Scientist: The target is bis(5'-nucleosyl)-tetraphosphatase (symmetrical) from a Chloroflexota bacterium: MSELLKKLNEYLNGLPIQLQDHLHRTAKLGRELSILHEVNEEKVFVSCIAHDIAKKLNNDEILEESIQNKLTISFEEEKSPILMHGPLAAFWLRKKFKCKDQEIIDSVFFHTTGRPYMSQIEKVVFLADKVEPQKVESNPDLLEVLDVCQSDLDLAIFKYLEMKIRQLLNQGVIIHPLAIEARNFYMK

The starting minibinder is: MSVSKAEIEQMTRKEIADLMEAAIDAEDVELTVKILNFEGPHLVEDYGEIYRIAVRKLKSAPQTPETNKMKKALIASIFGHSANQ

Predicted complex (target, then binder):
């Protein structure tokens, strides 16, 4: 675990500073949520640090590298290649960083959209990415999601996805099917 | 239970964790808040065990005005805010 984090920290030094700051804010909140919800904080922290490492690449590069490595690319991901940044980062964790922890890999893979049956680690990483302090500052409506995170991860996930799907519908942009499936799954 | 800040400063992390557990069991809001504020607005990085013990104890504790105050203080401290609220 500590060797993986050391390699990731060295890699992060080469990223744009704004991306580095996002990863650190996400990891800090992820650790806090992990303690509160009794989730493995080390796995959450590492996953948060790793979740956006593929955003070093632009959309064309993300798609090209995904094709070259024979990753599965859905219709929605081909139309909007940024949706592959989680799957590509998870692939890099496995191949470049030699990560063997499937819980870490899955939490990075599904961090953008969520999915039905997320592990506790996946839930914390998903939420930490969506409601870290800069995200809430930029969209104060997310404060309600952050407040719910303190007591009910599943409800927080549902509330976030409801807001996000509504936003995407209003903008007329593609919606990844997993986001819809996750929203329906976490609906009470 | 009356424990001064100076006494806490002399304790090991395990002793502080034991003190936190005792404070919660006694529903001692003042002592609980004092322990949480001992670290100040520090991150949970170096004292995670104390926070994990408090989370476990308060999760299983009966809901009373005292335990609710301690839970609110604990949550605020975990996220880097003053536990005096």
């Amino acid at each position: 675990m500590s060797e993986l984090l050391k390699k990731l920290n060295e890699y992060l030094n080469g990223l744009p500073i704004q991306l580095q700051d996002h990863l650190h804010r996400t990891a800090k909140l992820g650790r806090e949520l992990s303690i509160l919800h009794e989730v493995n904080e080390e796995k959450v922290f590492v996953s948060c640090i790793a979740h956006d490492i593929a955003k070093k690449l632009n959309n064309d590069e993300i798609l090209e590298e995904s094709i070259q490595n024979k990753l599965t690319i859905s219709f929605e991901e081909e139309k909007s290649p940024i949706l592959m940044h989680g799957p590509l980062a998870a692939f890099w964790l496995r191949k470049k960083f030699k990560c063997k922890d499937q819980e870490i890999i899955d939490s990075v893979f599904f961090h953008t959209t969520g999915r039905p049956y997320m592990s506790q680690i996946e839930k914390v990483v998903f939420l930490a990415d969506k409601v870290e302090p800069q995200k809430v500052e930029s969209n104060p409506d997310l404060l309600e999601v952050l407040d719910v995170c303190q007591s009910d991860l599943d409800l927080a996930i549902f509330k976030y996805l409801e807001m996000k799907i509504r936003q995407l519908l209003n903008q007329g942009v593609i919606i990844h099917p997993l986001a819809i499936e996750a929203r329906n799954f976490y609906m009470k | 239970m009356s424990v001064s800040k100076a006494e806490i400063e002399q304790m090991t992390r395990k002793e502080i964790a034991d003190l936190m557990e005792a404070a919660i069991d006694a529903e001692d809001v003042e002592l609980t808040v004092k322990i949480l504020n001992f670290e100040g607005p520090h991150l949970v990085e170096d004292y995670g065990e104390i926070y994990r013990i408090a989370v476990r104890k308060l999760k299983s504790a009966p809901q009373t005005p005292e335990t609710n105050k301690m839970k609110k203080a604990l949550i605020a401290s975990i996220f880097g805010h003053s536990a005096n609220q």

Colleague: All structures and binding effects here are computed, not measured.

Scientist: What do K34R and I78L do for the binder?

Colleague: They are predicted to improve binding, and this mutant becomes the parent. In helix 5, I78 rests against target E32 and L36; leucine keeps both and also reaches target I35. Branching farther from the backbone may suit that nonpolar patch. Position 34, in helix 3, has no lasting contact either way, though the two effects aren't separated.

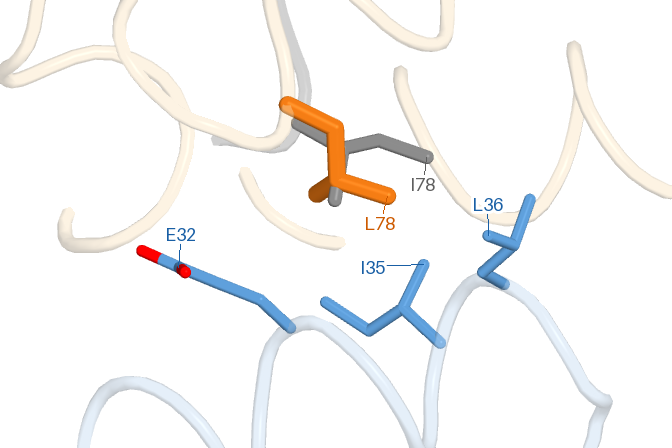
Binder I78L beside target E32, I35 and L36, with the old side chain gray, the new one orange and target residues blue. Throughout, dashed lines are the polar contacts of just the one model drawn; some don't hold up in repeat predictions, and the text doesn't count them.

Scientist: What about adding E39I and I75K?

Colleague: The mutant ranks higher, so both carry forward. I75, in helix 5, lies against target Q150. Lysine leans on target L36 and hydrogen-bonds to target S151 and the backbone of target Q150, as its long carbon chain and polar tip allow. Position 39 in helix 3 stays off the interface, while binder E45 gains a salt bridge to target R31. Any of these changes could contribute.

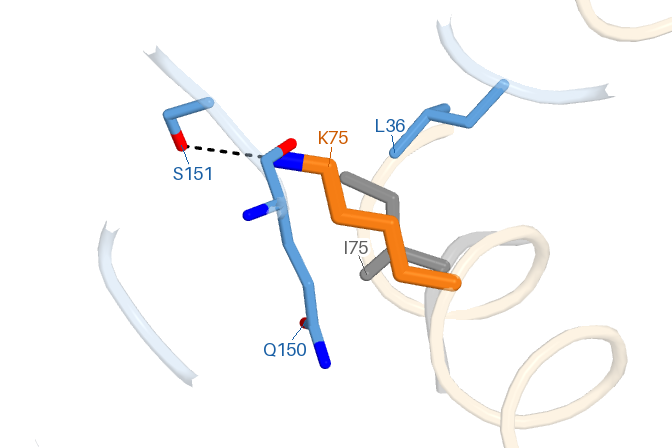
Binder I75K with target L36, Q150 and S151.

Scientist: How do V44D and L78R fare?

Colleague: Predicted affinity decreases sharply, and the parent stays. The model can't place this mutant reliably, so only the old contacts are informative. V44 in helix 4 touches target R31, and L78 sits against target E32, I35 and L36. The new charges look complementary to target R31 and E32, but burying them may cost more than pairing returns.

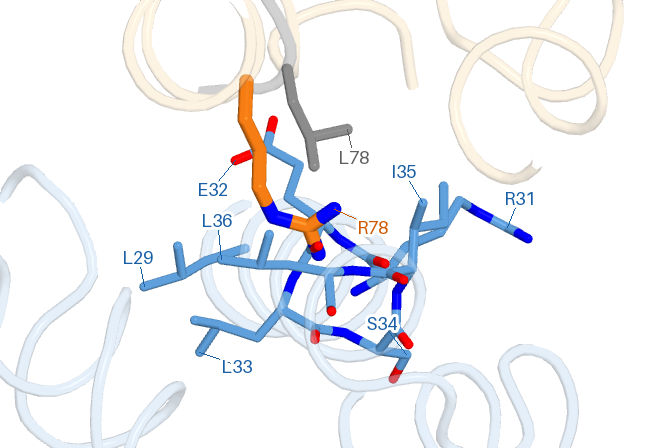
Binder L78R, overlaid on the parent's pose, with target L29, R31, E32, L33, S34, I35 and L36.

Scientist: And two lysines, E45K and F79K?

Colleague: That mutant is far less likely to bind, by the model, and has no dependable docking position. E45K, in helix 4, turns the partner of target R31 into a like charge. F79K, in helix 5, removes a ring nestled among target L29, E32, L33, L36 and Q150. Either change could plausibly account for the loss.

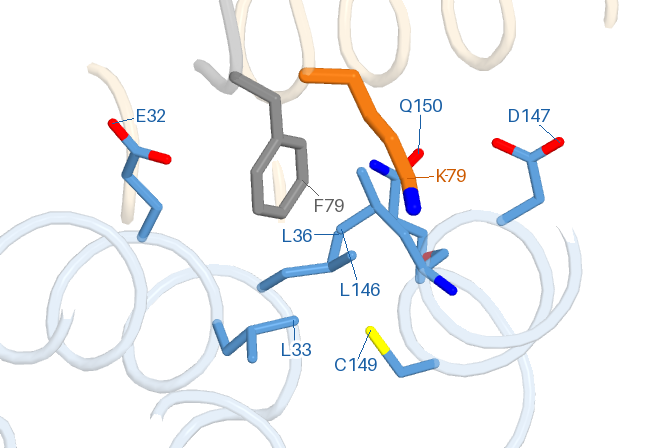
Binder F79K, overlaid on the parent's pose, with target E32, L33, L36, L146, D147, C149 and Q150.

Scientist: What happens with V44E and L78F?

Colleague: The calculation strongly disfavors them and settles on no clear complex. Phenylalanine keeps position 78 nonpolar, but its rigid ring may not fit where leucine meets target I35 and L36. Glutamate also replaces valine's compact contact with target R31, so the ring can't take the blame alone.

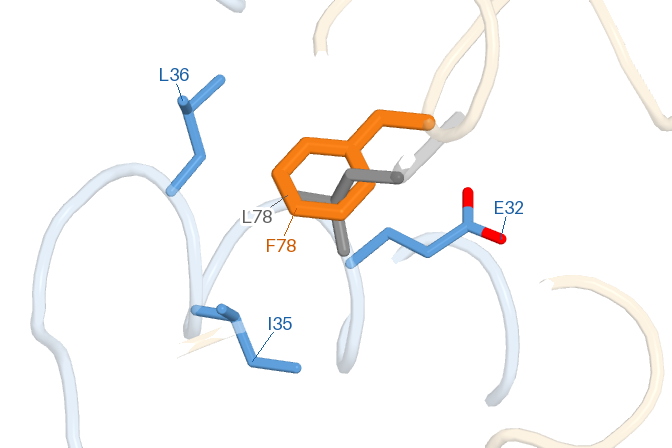
Binder L78F with target E32, I35 and L36.

Scientist: How about E45I with V55I?

Colleague: They rank far below the parent, with the binding geometry uncertain. Isoleucine at 45 cannot form the salt bridge to target R31. V55, in helix 4, fits against target I35, L36 and E38, where even one extra carbon might crowd the interface.

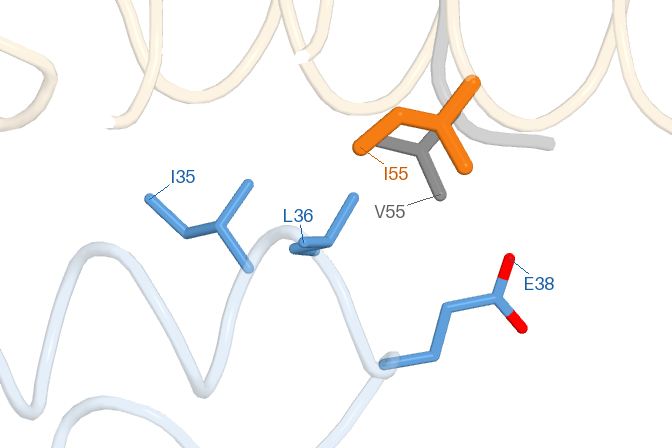
Binder V55I with target I35, L36 and E38.

Scientist: What do V44L and R52H give?

Colleague: They are predicted to impair binding severely. Leucine at 44 contacts target I35 instead of target R31. In helix 4, R52's salt bridge to target E41 becomes a histidine hydrogen bond, with added packing against target I35. Binder K75 also loses its bond to the backbone of target Q150. The new packing apparently doesn't make up for what is lost.

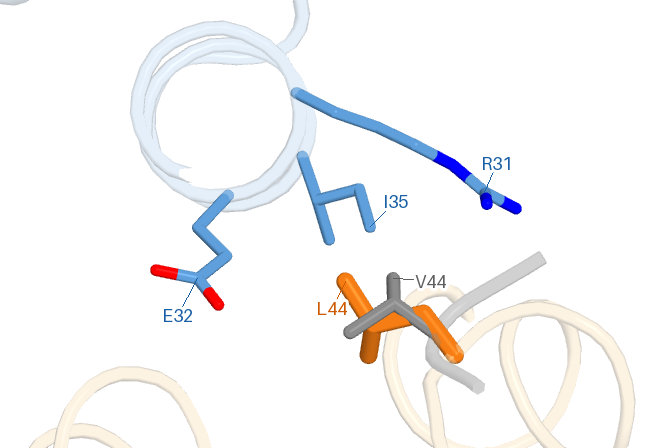
Binder V44L with target R31, E32 and I35.

Scientist: And R56A together with L78Y?

Colleague: Predicted affinity falls a long way, and no trustworthy pose emerges. R56, in helix 4, only grazes target E38, which makes position 78 the likelier cause. Tyrosine brings bulk and a hydroxyl to leucine's place by target I35 and L36. Still, losing a positive charge near an acidic residue could matter too.

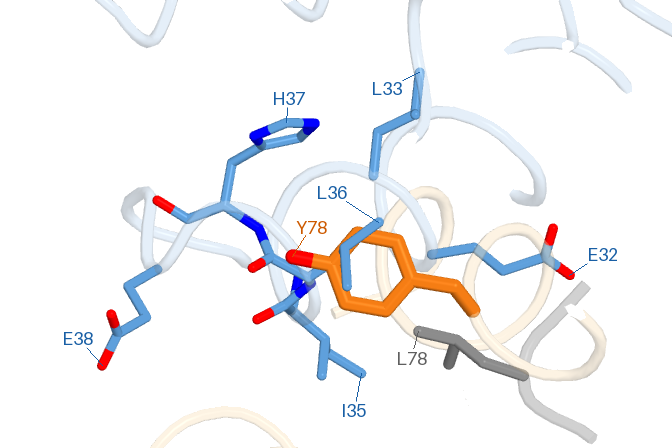
Binder L78Y, overlaid on the parent's pose, with target E32, L33, I35, L36, H37 and E38.

Scientist: What about V55T and F79V?

Colleague: The pair is heavily disfavored by the calculation, which leaves the binder's placement unresolved. Threonine resembles valine in shape but would put a hydroxyl near target I35 and L36. Valine at 79 remains hydrophobic, yet is probably too short to span from target L29 to target Q150 as the ring does.

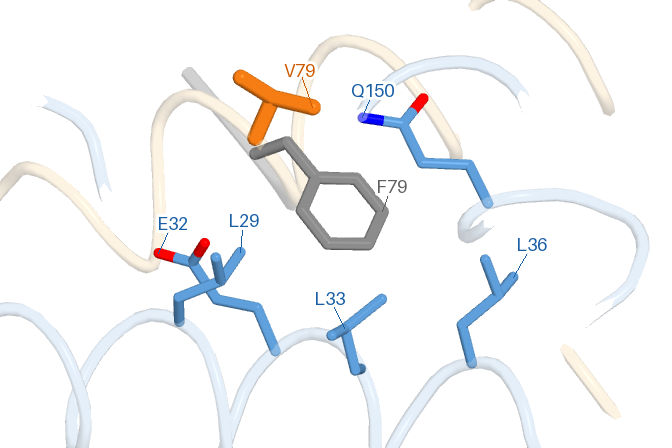
Binder F79V, overlaid on the parent's pose, with target L29, E32, L33, L36 and Q150.

Scientist: Suppose Q10E comes with K75I, restoring that isoleucine?

Colleague: Predicted affinity is essentially unchanged, and the parent keeps Q10 and K75. Position 10, in helix 1, has no persistent contact in either form. Isoleucine at 75 rests on target Q150 again, giving up the hydrogen bonds and the contact with target L36. Unless Q10E compensates, those interactions add little, so they may not explain the earlier gain from E39I and I75K.

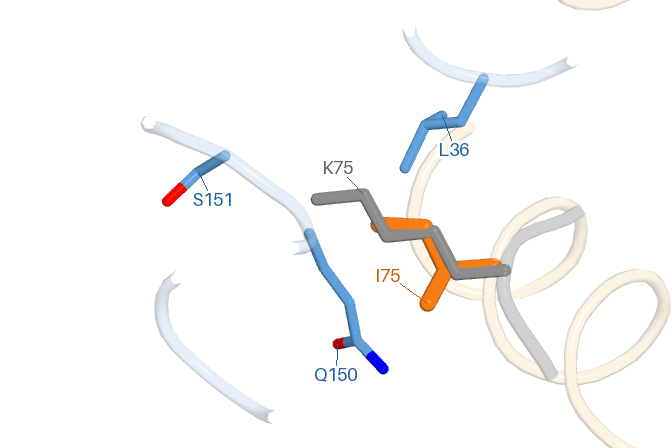
Binder K75I with target L36, Q150 and S151.

Scientist: How do Q63E and K71F do?

Colleague: This mutant is more likely to bind, by the model, and becomes the parent. K71, in helix 5, has no stable contact, whereas phenylalanine reaches target L36, joining binder V55, K75, L78 and F79 around it. Covering that leucine more fully is a plausible reason. Loop position 63 stays off the target, although Q63E could help indirectly.

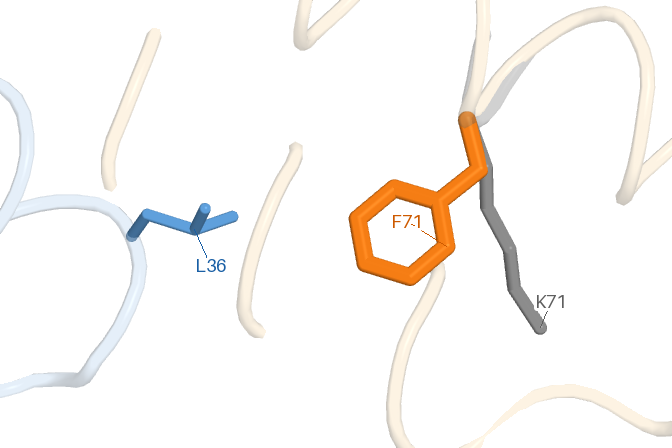
Binder K71F with target L36.

Scientist: On that parent, what do F79R and H81Y do?

Colleague: They rank much lower. Arginine at 79 touches target L146 and forms a salt bridge with target E32, but abandons target L29, L33, L36 and Q150. Loop residue 81 goes from brushing target Q150 to brushing target R31. Binder S82 and Q85 gain contacts, but V44, V55 and F71 each lose packing, and binder R52 approaches the like charge of target R31. New polar contacts seem a poor trade for hydrophobic fit.

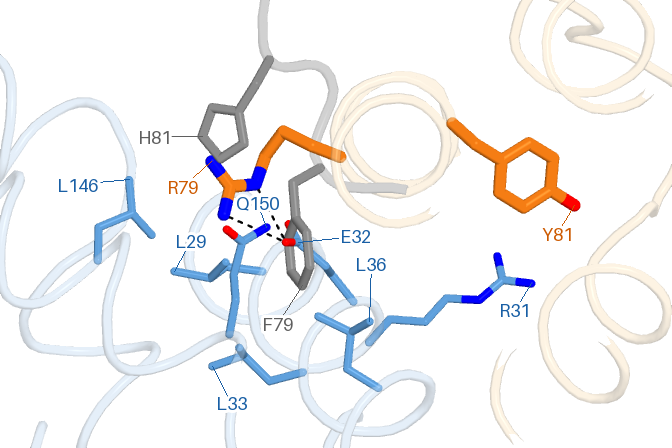
Binder F79R and H81Y with target L29, R31, E32, L33, L36, L146 and Q150.

Scientist: And two tyrosines, K75Y and F79Y?

Colleague: Binding is predicted to suffer greatly, and the model finds no convincing arrangement. F79Y adds only a hydroxyl, but that may be costly to bury among target L29, L33 and L36. K75Y swaps a flexible chain for a broad ring near target Q150 and S151. Since isoleucine seems tolerated there, any harm at 75 more likely reflects bulk than lost hydrogen bonds.

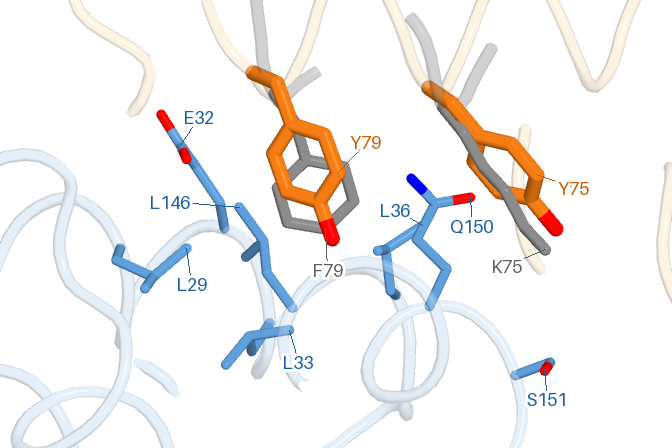
Binder F79Y and K75Y with target L29, E32, L33, L36, L146, Q150 and S151.

Scientist: What comes of Y51L with F79A?

Colleague: A large decrease in predicted affinity, with no well-defined complex. Y51, in helix 4, makes only glancing contact with target I35. Alanine at 79 removes the whole ring from among the target's leucines, so that is the more probable cause.

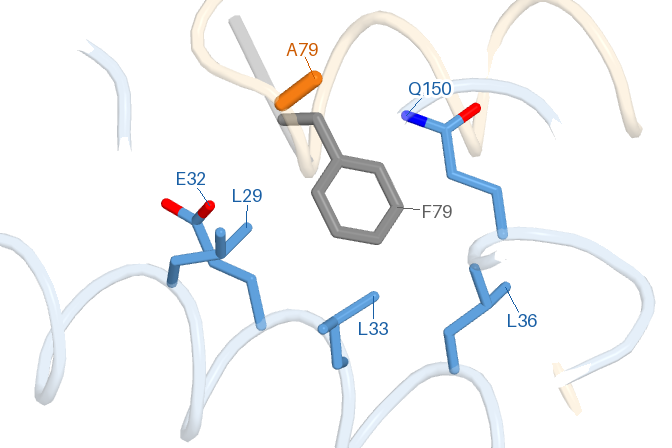
Binder F79A with target L29, E32, L33, L36 and Q150.

Scientist: How about R52W and F71M?

Colleague: The model makes this mutant much less likely to bind. Tryptophan lies against target I35, E38 and V39 and hydrogen-bonds to target E41, but the salt bridge is gone. Methionine at 71 doesn't hold on to target L36, and binder E45 loses its packing against target R31. As with histidine at 52, a hydrogen bond may not replace the charge pair.

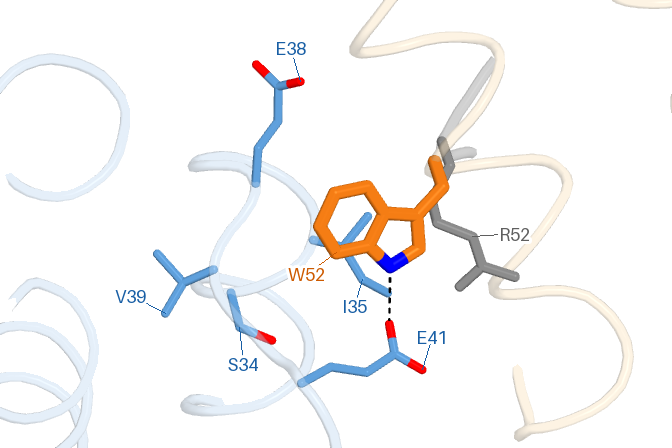
Binder R52W with target S34, I35, E38, V39 and E41.

Scientist: What do E45D and V55F do?

Colleague: They are strongly disfavored by the calculation, and the mutant's docking is uncertain. Aspartate keeps the charge but may be too short to pair well with target R31. Phenylalanine probably overfills valine's space beside target I35, L36 and E38.

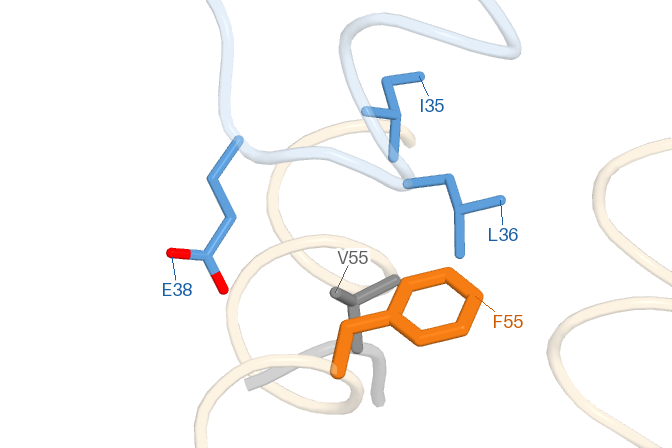
Binder V55F with target I35, L36 and E38.

Scientist: And F71L with L78I?

Colleague: That mutant ranks far lower. Leucine at 71 loses the ring's contact with target L36, while isoleucine at 78 keeps target E32 and L36 but loses target I35. Both positions stay hydrophobic, which suggests that reach and shape matter as well.

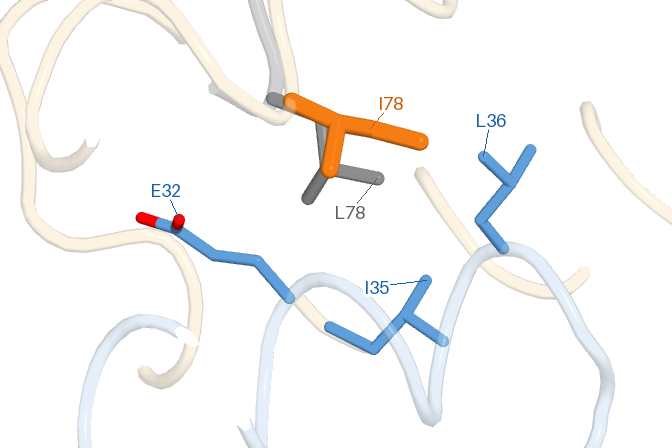
Binder L78I with target E32, I35 and L36.

Scientist: Which design is best overall?

Colleague: The parent carrying K34R, E39I, Q63E, K71F, I75K and I78L. It ranks far above the start, with a confidently predicted interface: MSVSKAEIEQMTRKEIADLMEAAIDAEDVELTVRILNFIGPHLVEDYGEIYRIAVRKLKSAPETPETNKMFKALKASLFGHSANQ

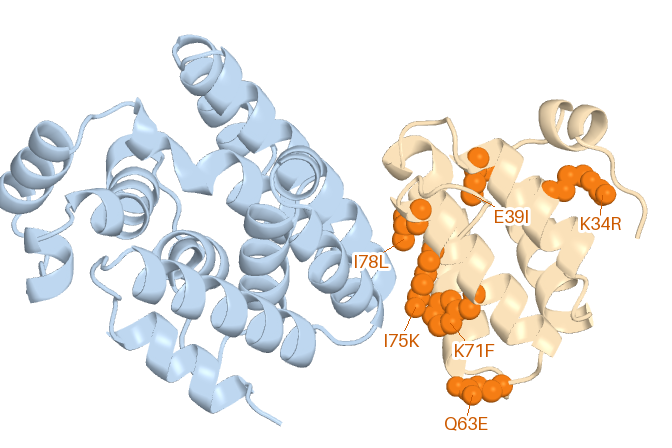
The final complex, with the target pale blue, the binder pale orange and side chains that differ from the start as orange spheres.

Scientist: So what does this target want from a binder?

Colleague: The predictions favor closely fitted nonpolar side chains from helices 4 and 5 around target L36. That means phenylalanine at 79 among the target's leucines, leucine at 78 reaching target I35, phenylalanine at 71 and a small valine at 55. Around that core, they favor binder V44 and E45 against target R31, and binder R52 paired with target E41. Binder K59 pairs with target E38, though no mutant tests it, and position 75 appears to accept lysine or isoleucine.

Every mutant carries two mutations, so these individual preferences are inferences. With that limit, the predictions argue against replacing F79, putting charge or rings at 78, adding bulk or polarity at 55, exchanging the ring at 71 for leucine or methionine, enlarging or charging position 44, and disturbing the salt bridges at 45 and 52.